# Designing a minibinder against an HK97 gp10 family protein

The target is an HK97 gp10 family phage protein from Bacillales, and its sequence here may represent only one domain. The binding site is largely helical, mixing hydrophobic and charged side chains, with a polar loop at one edge. The binder is a 63-residue minibinder that faces it with two helices.

Target sequence: MSGMEMQGMEQLLARLQKLGGNVEKAENRALKAGGEVVAELARSKVNRSDKEQVHIADNIKVSGVKGVEAGDKHVDIGPGKETAWRAKFLEIGTSKMPAYPFMGPSSDEGQKPARTAMSAEIAKAVSKL

Starting binder: MKSEEKYELTYLIMLRLEMNYQRRVLRKKGKGLSEEEIERLAMEKAMERMKEWKEDFEEILEQ

Predicted complex (target, then binder):
């Protein structure tokens, strides 16, 4: 990558700036696609309750895009409000119950396939330009 | 657009997203890092991550 790093960078940056909103839309799609990979892993790892309540697996969500102003654009993945207390309980455990994490492992295991999904979305968007 | 330009543009955009991730990590864990230090470290870590994915990244672009 050394040649690509130095050669043509100014031309590519000018193109990126000119494409502005199209790049932003591609980034948003990529983040959502990557986030969904992690969410699906989390849904597969969490067990279901015996009770007839909202199940954590059915309430794991990918947020809208955040951090634009801070320069750290991202999405959050995790349980919604209805199950958040039970999910925290499982993730870190209590004095009476051992931890049974699902979000941490999903984030760790999901990094590679999430990046693949993100790259695919970006490559598609670039192909249309 | 030629495949070289497509590869380079896709790489640059993915690098920017990786930079965003690394900045977020450093801001949450870093104690007293200046914004300049965060930017430098984020670029260094992002470049390492892009190298790790080089083969997979090239394969995706051929689709």
């Amino acid at each position: 990558m050394s040649g690509m790093e130095m050669q043509g960078m100014e031309q590519l940056l000018a193109r990126l700036q000119k494409l502005g909103g199209n790049v932003e839309k591609a980034e948003n799609r990529a983040l959502k696609a990557g986030g969904e990979v992690v969410a699906e892993l989390a849904r597969s790892k969490v067990n279901r309750s015996d009770k007839e309540q909202v199940h954590i697996a059915d309430n794991i969500k990918v947020s809208g895009v955040k951090g634009v102003e801070a320069g750290d654009k991202h999405v959050d993945i995790g349980p919604g409000k209805e199950t958040a207390w039970r999910a925290k309980f499982l993730e870190i455990g209590t004095s009476k119950m051992p931890a049974y994490p699902f979000m941490g492992p999903s984030s760790d295991e999901g990094q590679k396939p999430a990046r693949t999904a993100m790259s695919a979305e970006i490559a598609k968007a670039v192909s249309k330009l | 657009m030629k495949s070289e330009e497509k590869y380079e543009l896709t790489y640059l955009i993915m690098l920017r997203l990786e930079m965003n991730y690394q900045r977020r990590v450093l801001r949450k864990k870093g104690k007293g890092l200046s914004e300049e230090e965060i930017e430098r470290l984020a670029m260094e870590k992002a470049m390492e991550r892009m190298k790790e994915w080089k083969e997979d990244f090239e394969e995706i672009l051929e689709q």

All structures and changes in binding described here are computed, not measured. Each mutant is compared with the reference, the best design so far, and edits always refer to the binder.

## Mutant 1: p.Glu8Arg

Glu8, in the first helix, rests against target Leu12. With p.Glu8Arg, the binder is predicted to perform like the reference, which stays. Arginine touches the same leucine, so the contact probably depends on the side chain's hydrocarbon stem more than its charge.

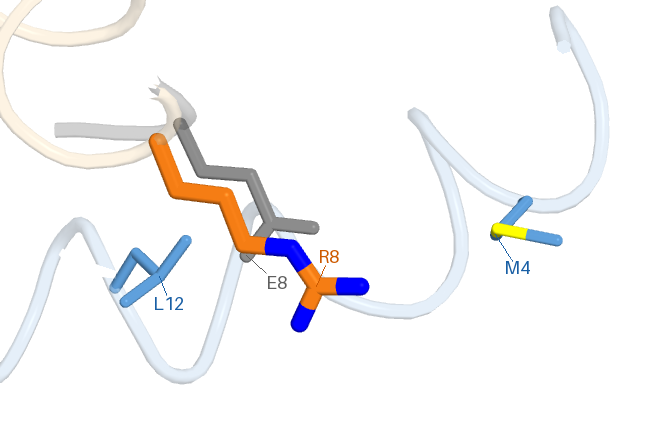
The p.Glu8Arg edit beside target Met4 and Leu12, with the old side chain gray, the new one orange and target residues blue. The close-ups each come from a single predicted structure, whose polar contacts are dashed; the text goes by what most predictions agree on, which may be fewer bonds.

## Mutant 2: p.Thr10Val and p.Glu18Ile

In the first helix, Thr10 contacts target Ile122 and Ala123, while Glu18 grazes target Arg115. Introducing both edits increases predicted affinity, and this mutant becomes the reference.

Val10 keeps threonine's contacts and adds target Val126, and Ile18 lies against Arg115. Replacing a hydroxyl with a methyl plausibly suits the hydrophobic patch around position 10, though neither edit is tested alone.

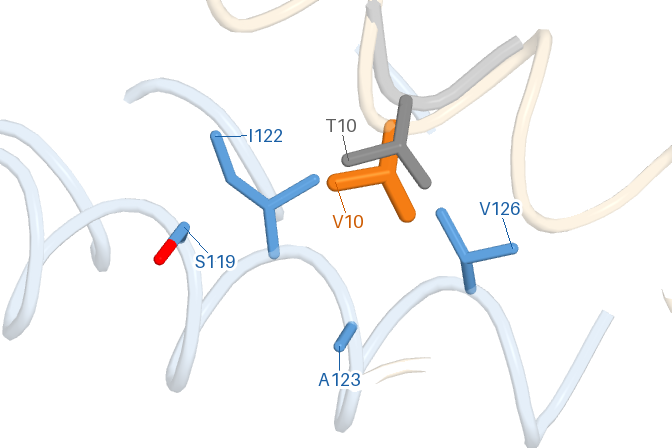
The p.Thr10Val edit with target Ser119, Ile122, Ala123 and Val126.

## Mutant 3: p.Trp53Glu

Trp53, in the second helix, now only brushes target Arg115. With p.Trp53Glu, computed affinity improves, and the edit is carried forward. Glutamate lies along target Lys112 and forms a salt bridge with Arg115. A long, flexible polar side chain seems to fit this exposed, basic surface better than a bulky ring.

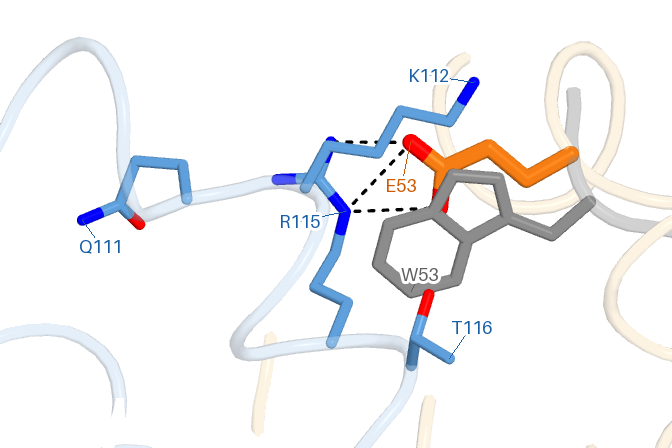
The p.Trp53Glu edit with target Gln111, Lys112, Arg115 and Thr116.

## Mutant 4: p.Met14Arg, p.Leu17Pro and p.Arg23Ala

Along the first helix, Met14 contacts target Arg115, Met118, Ser119 and Ile122, and Leu17 contacts target Glu27, Leu31 and Met118. Arg23 pairs with target Asp72. The mutant is predicted to fall far below the reference and is set aside.

No reliable bound structure emerges. Arginine would bring charge into a largely hydrophobic patch, proline would disturb the helix, and alanine cannot form a salt bridge. Their shares of the loss cannot be separated.

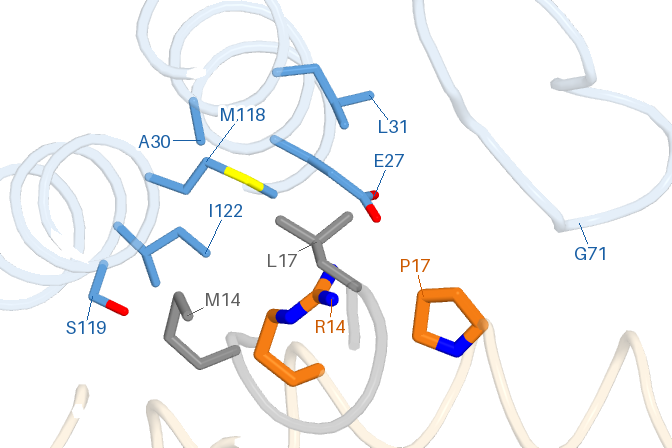
The p.Met14Arg and p.Leu17Pro edits with target Glu27, Ala30, Leu31, Gly71, Met118, Ser119 and Ile122.

## Mutant 5: p.Met43Arg, p.Asp56Glu and p.Leu61Val

In the second helix, Met43 has no lasting target contact, Asp56 forms a salt bridge with target Lys112, and Leu61 grazes target Ala123. Introducing these edits raises predicted affinity, giving a new reference.

Arg43 also makes no lasting contact, Glu56 keeps the bridge, and Val61 still only grazes Ala123. The contacts do not explain the gain.

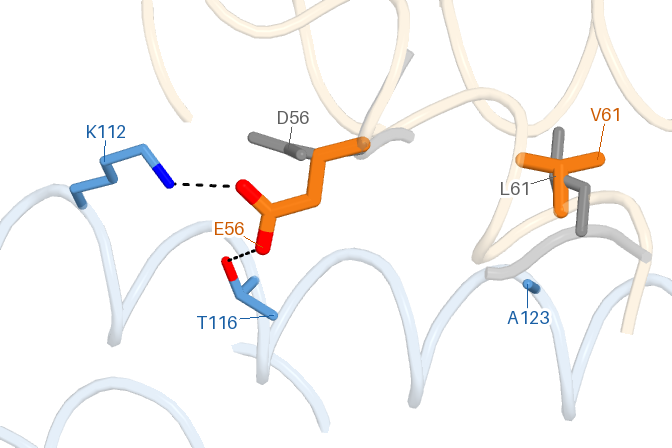
The p.Asp56Glu and p.Leu61Val edits with target Lys112, Thr116 and Ala123.

## Mutant 6: p.Asn20Ala

Asn20, in the first helix, touches target Asp72 and hydrogen-bonds to the backbone of target Lys73. With p.Asn20Ala, predicted affinity is maintained, and the reference stands. Alanine keeps the Asp72 contact without the hydrogen bond. That bond may be worth little, or a new one from binder Arg27 to the backbone of target Ala70 may compensate.

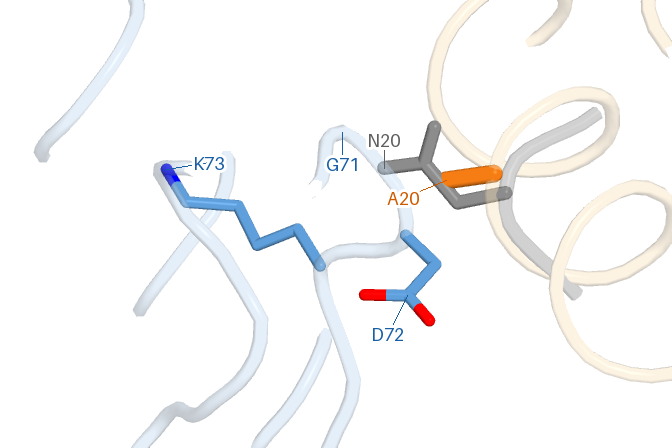
The p.Asn20Ala edit with target Gly71, Asp72 and Lys73.

## Mutant 7: p.Ile18Glu and p.Glu53Asn

Ile18 lies against target Arg115, while Glu53 pairs with that arginine and touches target Lys112. The double mutant is predicted to underperform the reference by a wide margin and is dropped.

Glu18 hardly reaches Arg115. Asn53 hydrogen-bonds to target Arg115, Thr116 and the Lys112 backbone, while the bridges from binder positions 53 and 56 disappear. New hydrogen bonds evidently do not guarantee a better prediction, and this pair alone cannot show which edit is responsible.

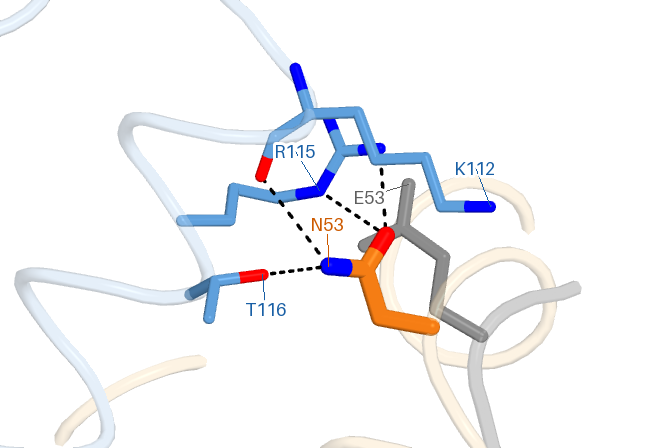
The p.Glu53Asn edit with target Lys112, Arg115 and Thr116.

## Mutant 8: p.Glu5Ile

Glu5, near the start of the first helix, forms a salt bridge with target Arg15. Introducing p.Glu5Ile leaves computed affinity about the same, so the reference holds. Isoleucine loses the bridge and makes only glancing contact. This peripheral ion pair probably contributes little because water competes for both charges.

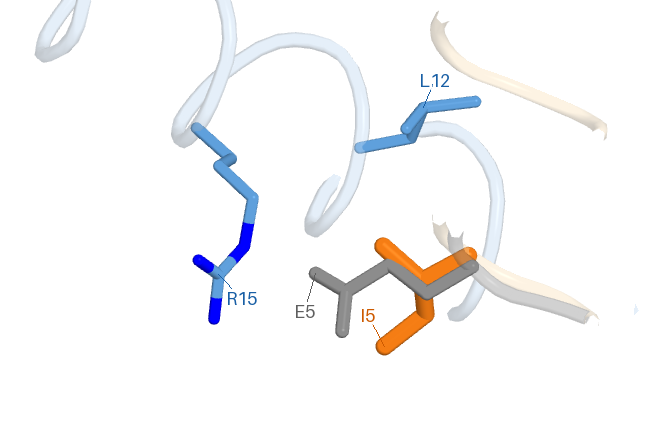
The p.Glu5Ile edit with target Leu12 and Arg15.

## Mutant 9: p.Glu53Gln

Glu53 contacts target Lys112 and pairs with target Arg115. With p.Glu53Gln, predicted affinity holds steady, and glutamate is retained.

Glutamine replaces the bridge with hydrogen bonds to target Arg115, Thr116 and the Lys112 backbone, so negative charge appears optional here. Asparagine has the same partners in mutant 7. The contact pattern therefore does not explain their difference, although side-chain length might.

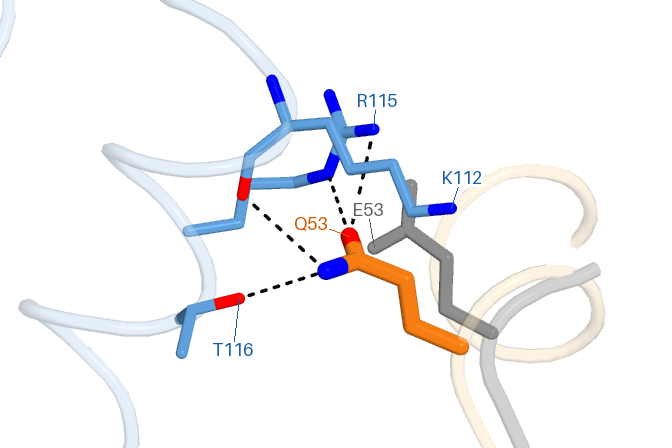
The p.Glu53Gln edit with target Lys112, Arg115 and Thr116.

## Mutant 10: p.Ile18Glu and p.Asn20Ala

Ile18 contacts target Arg115, and Asn20 meets target Asp72 and the Lys73 backbone. With both edits, the binder is predicted to match the reference, which is kept.

Glu18 skims Arg115, and Ala20 retains the Asp72 contact. Since p.Asn20Ala alone is neutral, p.Ile18Glu seems to cost little. This points toward Asn53, alone or combined with Glu18, as the trouble in mutant 7, and toward Val10 as the likelier benefit in mutant 2.

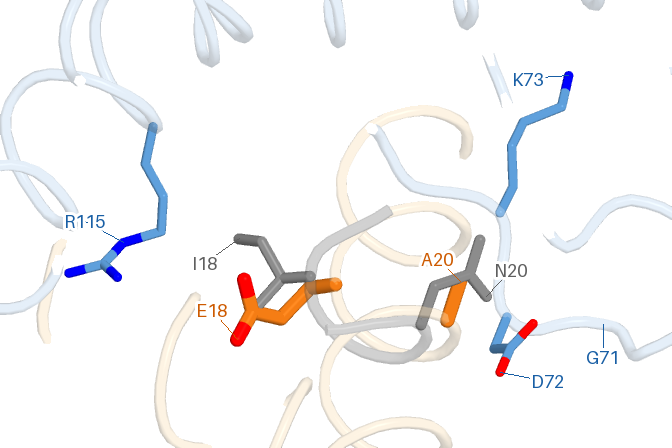
The p.Asn20Ala and p.Ile18Glu edits with target Gly71, Asp72, Lys73 and Arg115.

## Mutant 11: p.Glu56Asp

Glu56 forms a salt bridge with target Lys112. Introducing p.Glu56Asp leaves predicted affinity essentially unchanged, and glutamate stays. The shorter acid makes the same bridge, presumably because lysine is flexible. This reversal suggests that the gain in mutant 5 owes more to position 43, position 61 or both.

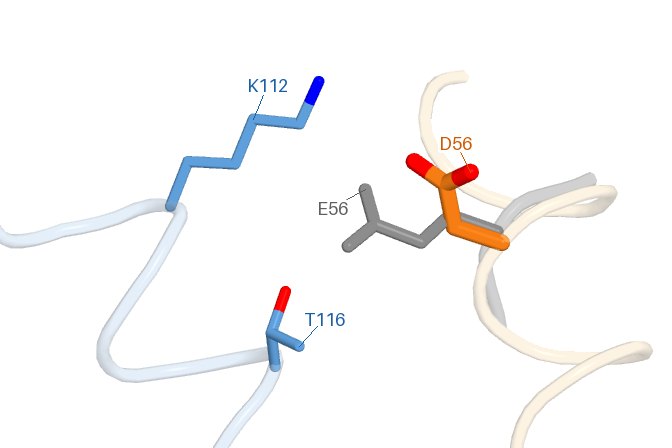
The p.Glu56Asp edit with target Lys112 and Thr116.

## Mutant 12: p.Arg49Ile

Arg49, in the second helix, lies against target Arg115, putting like charges close together. With p.Arg49Ile, modelled affinity is maintained, and the edit is not adopted. Isoleucine preserves the contact without the charge, which suggests that any repulsion is weak or screened by solvent.

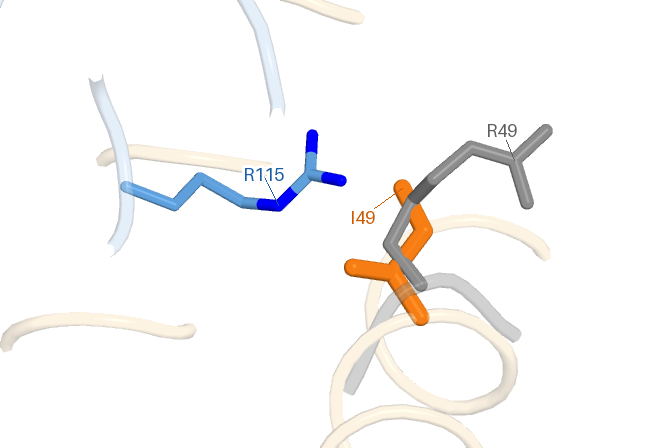
The p.Arg49Ile edit with target Arg115.

## Mutant 13: p.Lys6Met and p.Ile60His

Lys6, in the first helix, touches target Ala123 and Val126 and hydrogen-bonds to target Ser127. Ile60, in the second, covers target Thr116, Ser119 and Ala120. The mutant is predicted to underperform the reference and is discarded.

Met6 touches Val126 and Ser127 but loses the hydrogen bond and the Ala123 contact. His60 keeps isoleucine's neighbors and hydrogen-bonds to Ser119 and the Ala120 backbone. Burying a polar ring may cost more than those bonds repay, but either edit could be responsible.

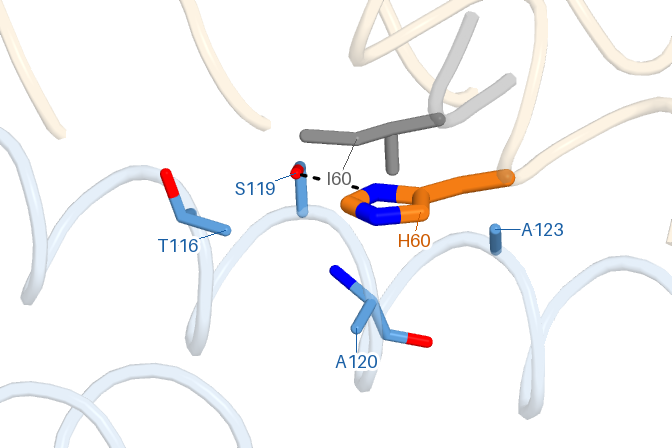
The p.Ile60His edit with target Thr116, Ser119, Ala120 and Ala123.

## Mutant 14: p.Phe57Ile

Phe57, in the second helix, sits against target Ser119. Introducing p.Phe57Ile decreases predicted affinity, so phenylalanine stays. Isoleucine scarcely reaches the serine, and binder Ile60 loses touch with target Thr116. The larger ring probably fills space over this small target residue and helps seat the helix.

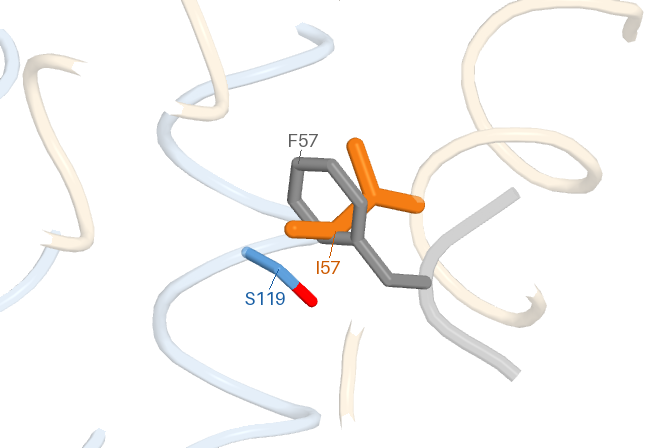
The p.Phe57Ile edit with target Ser119.

## Mutant 15: p.Ile13Lys, p.Met14Trp and p.Leu17Val

Midway along the first helix, Ile13 contacts target Leu16, Val23 and Ile122. Met14 meets target Arg115, Met118 and Ser119, and Leu17 meets target Glu27, Leu31 and Met118. With these edits, computed affinity worsens sharply, and the reference remains.

The mutant has no dependable binding geometry. Lysine would bury a charge, tryptophan may crowd the interface, and valine may leave a gap, but none is tested separately.

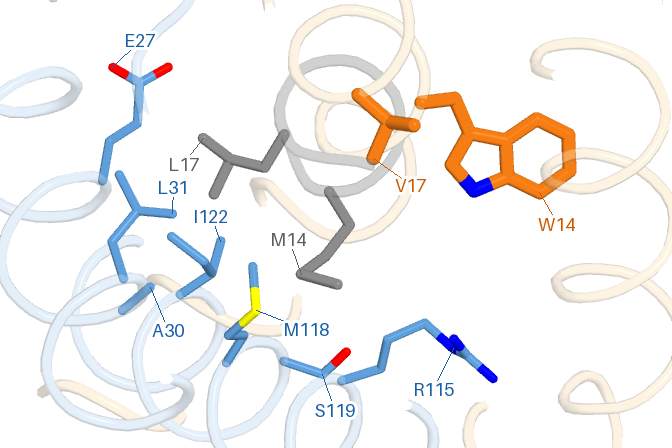
The p.Met14Trp and p.Leu17Val edits, laid onto the earlier design's pose, with target Glu27, Ala30, Leu31, Arg115, Met118, Ser119 and Ile122.

## Mutant 16: p.Leu9Gly, p.Arg27Met and p.Val61Ile

In the first helix, Leu9 nestles against target Leu12, Leu16 and Val126, and Arg27 pairs with target Asp72. Val61, in the second, grazes target Ala123. The mutant is predicted to bind less well than the reference and is not kept.

Gly9 nearly loses its neighbors, Met27 makes no lasting target contact, and Ile61 still only grazes Ala123. Glycine is a plausible cause, since it removes hydrophobic surface and loosens helices, but the other edits may contribute.

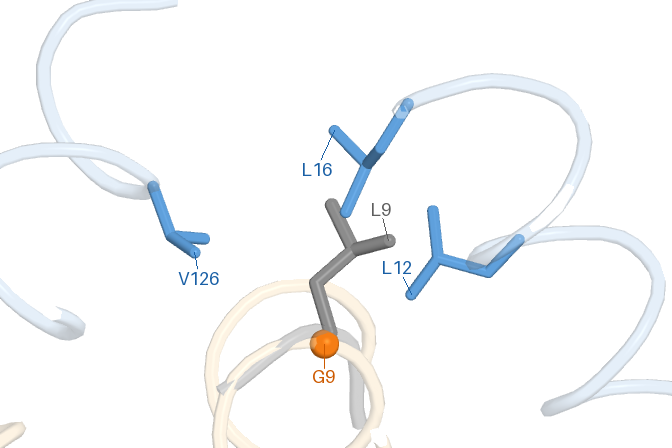
The p.Leu9Gly edit with target Leu12, Leu16 and Val126.

## What this target wants from a binder

The best design overall is mutant 5, which carries p.Thr10Val, p.Glu18Ile, p.Met43Arg, p.Trp53Glu, p.Asp56Glu and p.Leu61Val. It is predicted to bind far better than the starting design, with a confidently modelled interface.

Final binder: MKSEEKYELVYLIMLRLIMNYQRRVLRKKGKGLSEEEIERLAREKAMERMKEEKEEFEEIVEQ

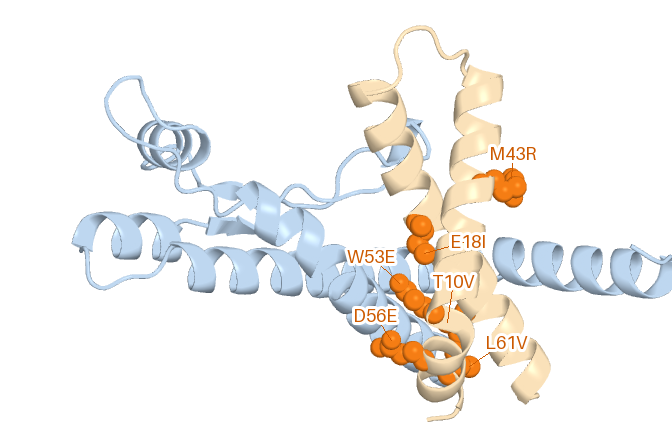
The final complex, with the target pale blue, the binder pale orange and side chains that differ from the start as orange spheres.

The predictions favor a hydrophobic stripe on the binder's first helix, made of Leu9, Val10, Ile13, Met14 and Leu17, facing target Leu12, Leu16, Val23, Leu31, Met118, Ile122 and Val126. The evidence comes from grouped edits, but it argues against charge, proline, glycine or large size changes in this stripe.

On the second helix, they favor a large ring at position 57 over target Ser119 and, less certainly, isoleucine at 60. Position 53 suits a long polar side chain, glutamate or glutamine, beside target Lys112 and Arg115. Tryptophan there is disfavored, and asparagine is suspect. Either acid serves at 56, while Arg43 and Val61 are worth keeping although their roles are unexplained.

At the rim, binder Arg16 pairs with target Glu27, and Arg23, Arg24 and Arg27 meet the acidic loop around target Asp72 and Asp76, though their individual value is untested. Binder positions 5, 8, 18, 20 and 49 tolerate the substitutions tried. Overall, the predictions favor preserving close hydrophobic fit over adding polar bonds at the edges.